The site on this HPt domain-containing protein from Dechloromonas is largely helical and sets acidic side chains right beside nonpolar ones. A nanobody (VHH) that covers it has to bury the greasy surface while leaving the carboxylates with either water or a polar partner. All structures and binding effects described here come from computational models, and none is an experimental measurement.

The target sequence is: MSNENAAVVLDTALGLHSMNGNVRLYCRLLKVYRDESAISLPALHSALAEGDAESIEHLAHRLKGGSGTLGLPTVQQAAQALELAAKQGAAAGQLTALLLSLESIQQQGIEAIAEYLALADTSTPEGGSAS

The starting nanobody is: QVQLQESGGGLVQAGGSLRLSCAASGRTSSIANVAWFRQTPGKEREFVAAISLSYGVTLYADSVKGRLTISRGNAKNTVSLQMNVLKPDDTAVYYCAAAGRRRPTTYGYWGQGTQVTVSS

Predicted starting complex, target first:
């Protein structure tokens, strides 16, 4: 996979900075973010199907905030685009395209989080196998 | 079916730098993560740094505190460990290890190690 100035999916240096370098806290928050995403993406689809732009805006806003704090800049940008479009009354077609883009980008974010969590699990002083 | 070979070790004065390289061969497409570990005689093997090969996420042990940088190397199927501001406490045999995609939390492939010696 080439990394020729491509946007960073998970910026762990930025996310850890927000946590004062606390890897265990960062991992815990990444797990929460992952679990919340599994709920919020279906909720975004339901809101789109119902024409509920207010719910789209609110859900996208929350995802934007979590992504920024934890170091997911490409997800943050995609969530911001959806939030702004919903706030501005964009047509259902535009909202659909932005949600599908956000979903694709979020899948990459969740995969990167899983990779980081696997690294952190194998590096713990207790041997990385604690239940 | 994966072989790992470290290089770049040697003797360096305290405050100096070294760059270690880990070259992978064989079924390298099965590798998910690469890590560096180190071991001094009489002590347990210590995690140093790791990188995922797909998204390039990295993790560092607290003991290296931003002095070491793990990255993909310029050569195909290589991973580098840049070691700066070296201290005598960094003296160890450094091992490259790899975890496969099926068990990304288990390092099943290991190199033979390269000696790093930091003199005061």
């Amino acid at each position: 996979m080439s990394n020729e100035n491509a946007a960073v999916v998970l910026d762990t240096a930025l996310g850890l900075h927000s946590m004062n370098g606390n890897v265990r806290l960062y991992c815990r928050l990444l797990k929460v973010y992952r679990d919340e995403s599994a709920i919020s993406l279906p909720a975004l689809h339901s809101a789109l199907a119902e024409g509920d732009a207010e719910s789209i805006e609110h859900l996208a806003h929350r995802l934007k905030g979590g992504s920024g704090t934890l170091g997911l800049p490409t997800v943050q940008q995609a969530a911001q685009a959806l939030e702004l479009a919903a706030k501005q009354g964009a047509a259902a077609g535009q909202l659909t395209a932005l949600l599908l883009s956000l979903e694709s980008i979020q899948q990459q974010g969740i995969e990167a989080i899983a990779e980081y969590l696997a690294l952190a699990d194998t590096s713990t002083p207790e041997g990385g196998s604690a239940s | 079916q994966v072989q790992l070979q470290e290089s770049g070790g040697g003797l360096v004065q305290a405050g100096g730098s070294l760059r270690l390289s880990c070259a992978a061969s064989g079924r390298t497409s099965s590798i998910a993560n690469v890590a560096w570990f180190r071991q001094t005689p009489g002590k347990e093997r210590e995690f140093v740094a790791a990188i995922s090969l797909s998204y390039g996420v990295t993790l560092y042990a607290d003991s290296v505190k931003g002095r070491l940088t793990i990255s993909r190397g310029n050569a195909k199927n290589t991973v580098s460990l840049q070691m700066n501001v070296l201290k005598p406490d960094d003296t160890a045999v450094y091992y490259c290890a790899a975890a496969g995609r099926r068990r990304p939390t288990t390092y099943g492939y290991w190199g033979q190690g390269t000696q790093v010696t930091v003199s005061s």

Residues are numbered sequentially along each chain, without an antibody numbering scheme. At the start, the binder's CDR2 lies against the target around E115 and L119, while CDR3 reaches A118 and T122. Every replacement is made in the binder, on the best design so far, and is judged against that design.

Round 1 tests L to Y at position 59, where the CDR2 leucine rests against target V23, Y116, L119 and A120. The variant is predicted to bind worse. It cannot be placed reliably on the target, and a plausible reason is that this mostly nonpolar patch accommodates leucine more easily than a longer, rigid ring with a hydroxyl.

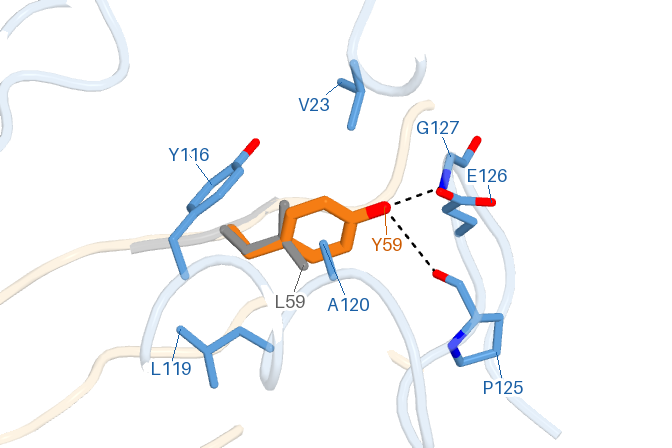
L to Y at position 59 near target V23, Y116, L119 and A120, with the old side chain gray, the new one orange and target residues blue. Here and below, any dashes link polar atoms that lie close in one sampled model; the discussion ignores those that don't recur across predictions.

In round 2, the replacement is V to T at position 57, whose valine contacts target L10, E115 and Y116. It is predicted to be strongly deleterious, and the binding geometry becomes uncertain. Threonine has nearly the shape of valine, so the likely cost is burying a hydroxyl where a methyl group sat.

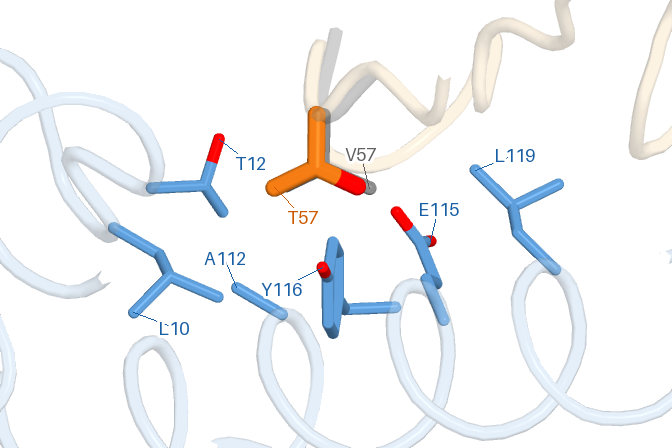
V to T at position 57, overlaid on the earlier design's pose, near target L10, E115 and Y116.

Round 3 moves to CDR3 with T to Y at position 105, a residue that leans on target A118. This design is predicted to bind far worse. No dependable complex emerges, perhaps because an aromatic ring needs more room than the loop has against the helix.

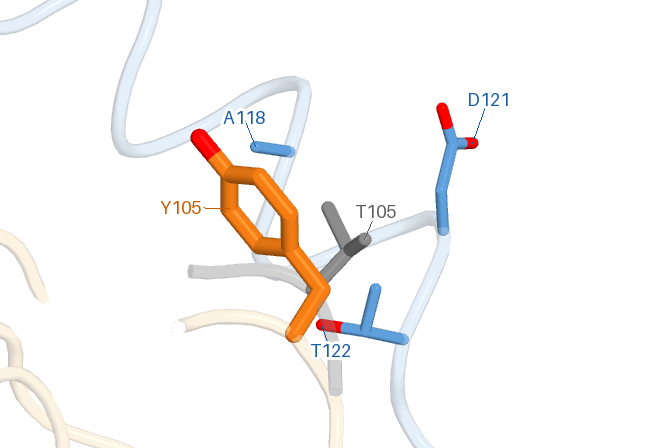
T to Y at position 105, beside target A118, D121 and T122.

Round 4 makes T to L at position 58, where the threonine only grazes target T12, Y116 and L119. The replacement is predicted to be highly deleterious, leaving the pose unresolved. Such light contacts do not explain the loss, though threonine may support the strand that presents binder V57 and L59.

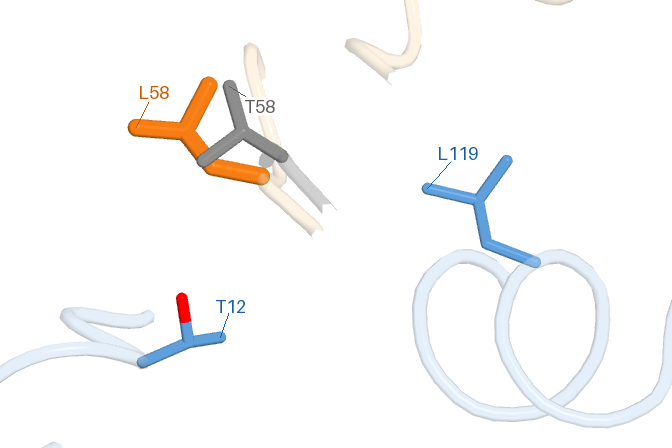
T to L at position 58, with target T12 and L119.

G to A at position 108, in round 5, alters a CDR3 residue with no persistent target contact. The effect is predicted to be neutral, and the glycine stays. Alanine also remains clear of the target, and a new contact between binder T105 and target D121 brings no evident advantage.

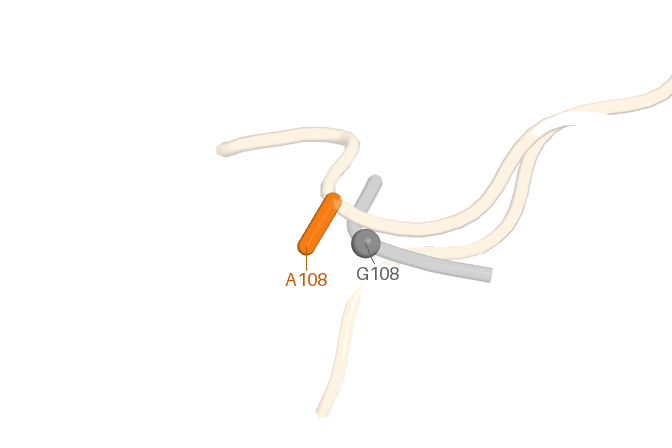
G to A at position 108, with no target residue close enough to draw.

Round 6 introduces S to F at position 52, whose serine sits against target E115 and hydrogen-bonds to it. The nanobody is predicted to bind much worse and has no trustworthy placement. Phenylalanine cannot supply that hydrogen bond and probably crowds the glutamate as well.

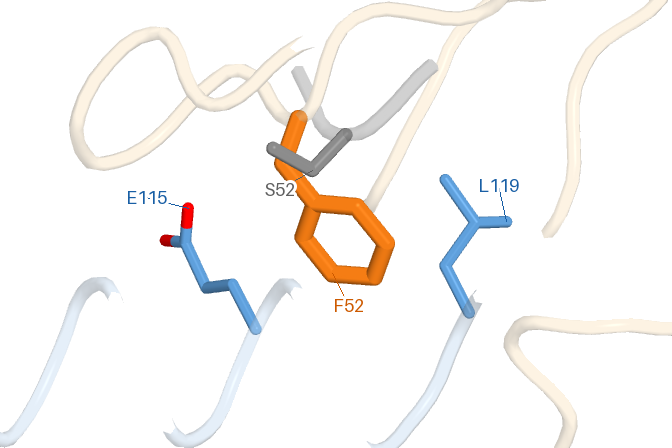
S to F at position 52, next to target E115 and L119.

Round 7 tries G to Y at position 56, a CDR2 glycine that makes no lasting contact with the target. The replacement is predicted to be beneficial, and it is carried forward. The tyrosine forms no steady contact either, so the interface does not account for the gain; an effect on the loop's shape is one possibility.

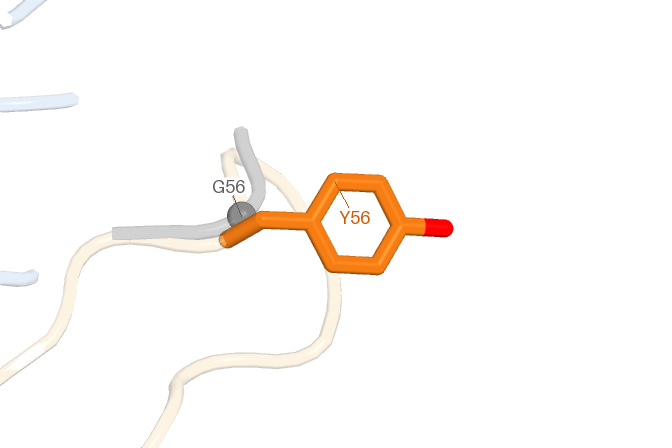
G to Y at position 56, with no target residue within drawing range.

Round 8 tests S to V at position 52, again replacing the serine that hydrogen-bonds to target E115. The result is predicted to be severely deleterious, with no reliable pose. Valine is much smaller than phenylalanine yet fares similarly, which suggests that the position needs the hydroxyl, a very small side chain, or both.

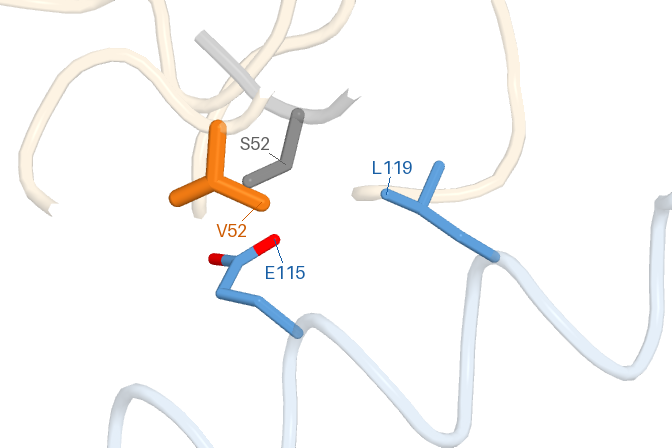
S to V at position 52, next to target E115 and L119.

In round 9, S to R at position 54 replaces another serine that hydrogen-bonds to target E115. The variant is predicted to bind about as well as the best design so far and is not retained. The arginine forms a salt bridge with target E111 and the pose shifts, so one polar interaction appears to be traded for another of similar value.

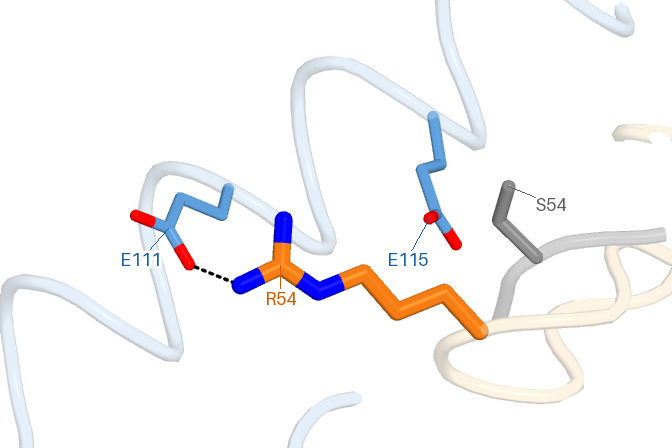
S to R at position 54, with target E111 and E115.

Round 10 examines R to I at position 103, a CDR3 arginine without a stable target contact. This is predicted to be neutral, so the arginine remains. Isoleucine likewise finds no partner, although the pose moves and framework residue F37 comes to touch target T124. Charge at this position seems to matter little.

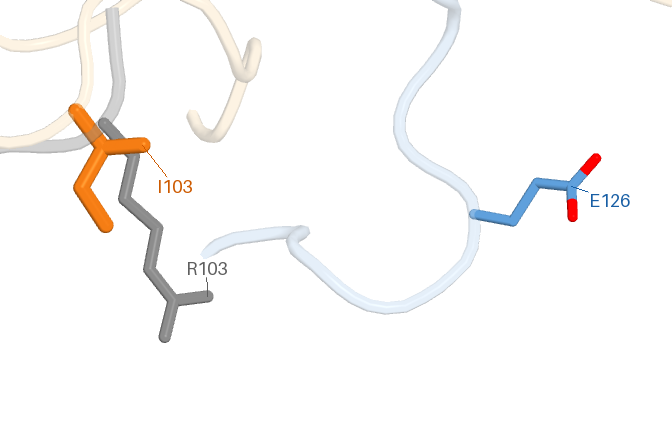
R to I at position 103, with target E126.

I to F at position 51 follows in round 11, at a CDR2 residue that just brushes target L119. The design is predicted to bind far worse, and its position on the target is uncertain. Residue 51 usually points into a nanobody's core, so the larger ring may distort the base of the loop beside binder S52.

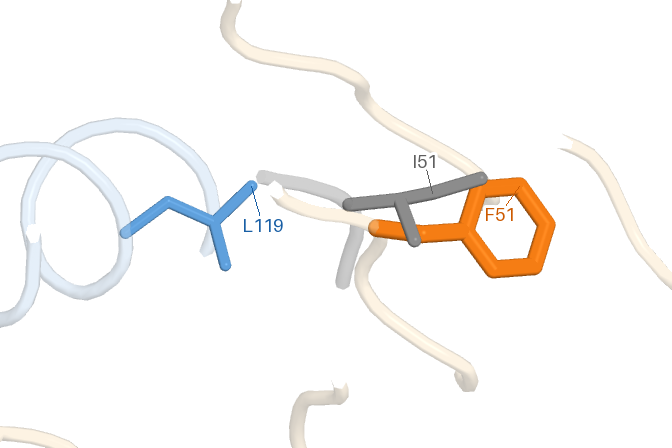
I to F at position 51, near target L119.

Round 12 makes Y to K at position 107, where the CDR3 tyrosine lies against target T122. The replacement is predicted to be deleterious. Lysine holds no steady contact, and the pose shifts. Binder R101 gains a salt bridge to target E115, but that glutamate loses its packing with S52 and its hydrogen bonds to S54 and the Y55 backbone. The new ion pair apparently cannot make up for those losses.

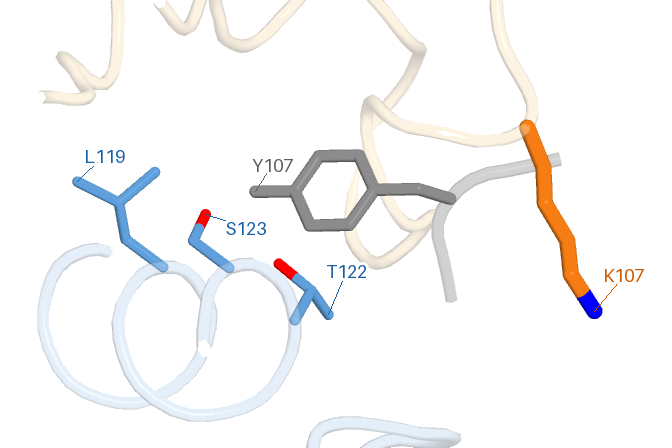
Y to K at position 107, near target L119, T122 and S123.

Round 13 tests Y to N at position 55. This CDR2 tyrosine spreads across target V9, Q108, E111, A112 and E115, hydrogen-bonding to E111 and, through its backbone, to E115. The variant is predicted to bind much worse, and the model cannot settle on a complex. Asparagine can form hydrogen bonds but probably lacks the reach and broad face needed to cover this surface.

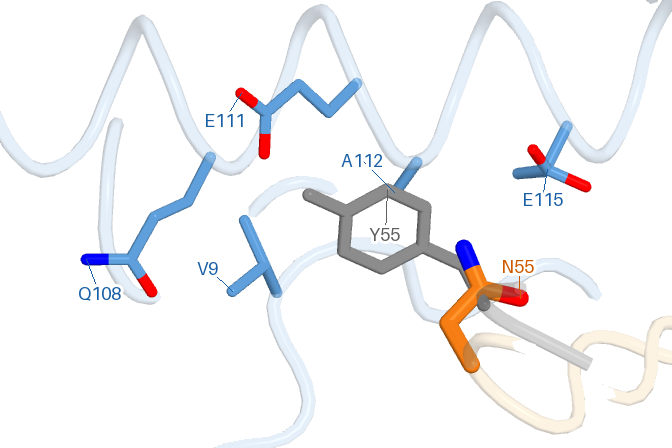
Y to N at position 55, among target V9, Q108, E111, A112 and E115.

In round 14, Y to P at position 107 replaces the tyrosine that contacts target T122. The nanobody is predicted to bind better, and this version becomes the best design so far. Proline keeps the T122 contact as the pose shifts. Binder P104 now meets target A118 and the T105 backbone hydrogen-bonds to T122, while L59 loses touch with target V23. Proline may preserve packing that lysine could not while also holding CDR3 in a useful conformation.

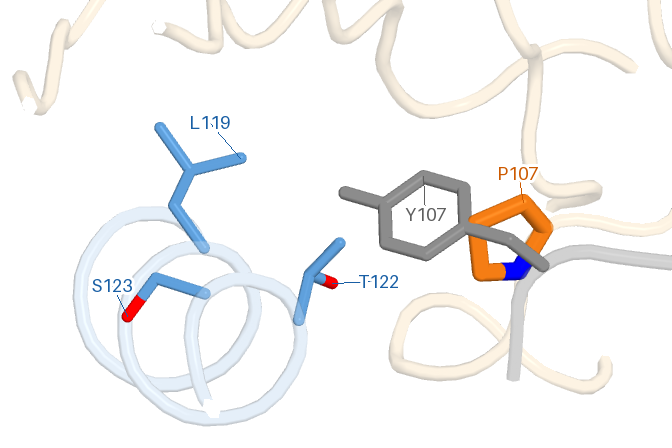
Y to P at position 107, near target L119, T122 and S123.

Round 15 tries Y to N at position 56, where the tyrosine now marginally touches target E115. The change is predicted to be deleterious, so the tyrosine is kept. Asparagine makes no sustained contact. Tyrosine is thus preferred to both glycine and asparagine, for reasons that its slight contact leaves unclear.

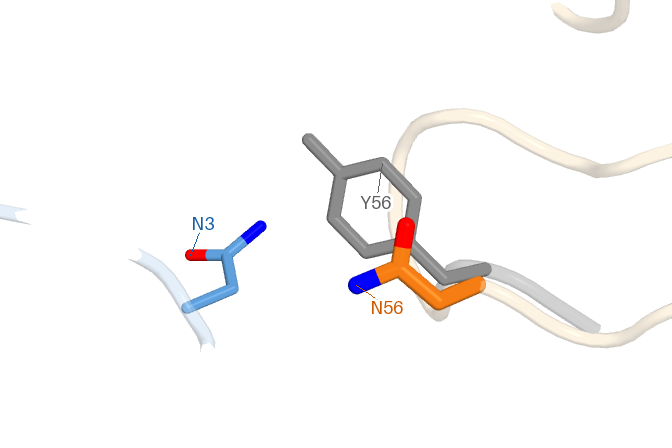
Y to N at position 56, with target N3.

Round 16 makes Y to K at position 55, exchanging the ring that covers target V9, Q108, E111, A112 and E115. This variant is predicted to bind far worse and yields no credible pose. A positive charge might be expected to suit the glutamates, but the losses with both lysine and asparagine suggest that aromatic packing matters more here.

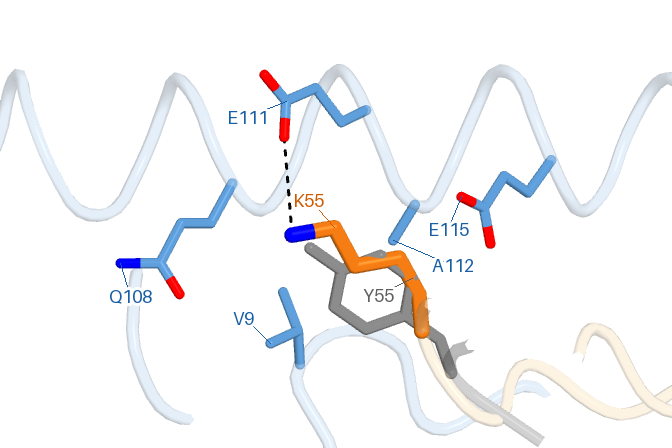
Y to K at position 55, among target V9, Q108, E111, A112 and E115.

Round 17 revisits S to R at position 54, removing the serine's hydrogen bond to target E115 in a design that now carries P107. The replacement is predicted to be beneficial and is adopted. Arginine again forms a salt bridge with target E111. Only position 107 differs from the background of round 9, so the pose that comes with proline may let the ion pair contribute more.

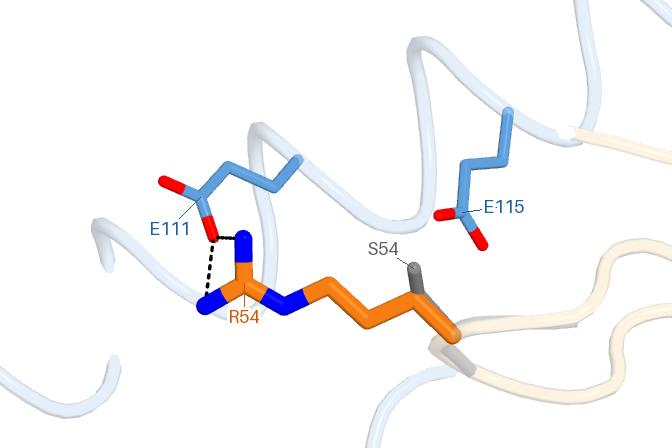
S to R at position 54, with target E111 and E115.

The best design overall combines R54, Y56 and P107. It is predicted to bind far better than the starting nanobody, and its interface is modelled with confidence. Its sequence is: QVQLQESGGGLVQAGGSLRLSCAASGRTSSIANVAWFRQTPGKEREFVAAISLRYYVTLYADSVKGRLTISRGNAKNTVSLQMNVLKPDDTAVYYCAAAGRRRPTTPGYWGQGTQVTVSS

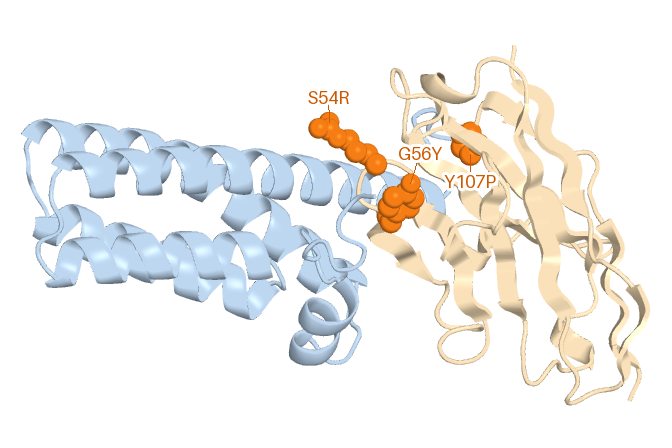
The whole final complex, with the target pale blue, the binder pale orange and the side chains that differ from the start as orange spheres.

For this target, the predictions favor an interface carried by CDR2. The binder needs a small hydroxyl side chain at 52 for target E115, an aromatic ring at 55 across the surface around target E111 and A112, and aliphatic residues at 57 and 59 against target L10, Y116 and L119. Tyrosine at 56 helps for reasons that remain unclear. In CDR3, the predictions favor a compact threonine at 105 and proline at 107, against target A118 and T122. With that proline present, arginine at 54 is a useful partner for target E111, whereas the replacements tried at 103 and 108 make little difference. The changes to avoid are added bulk at 51, 52, 58, 59 or 105, a polar group at 57, loss of the ring at 55, and lysine at 107. Despite the site's acidity, added positive charge is favored only where it leaves the packing and the binder's hold on E115 through S52 and Y55 intact.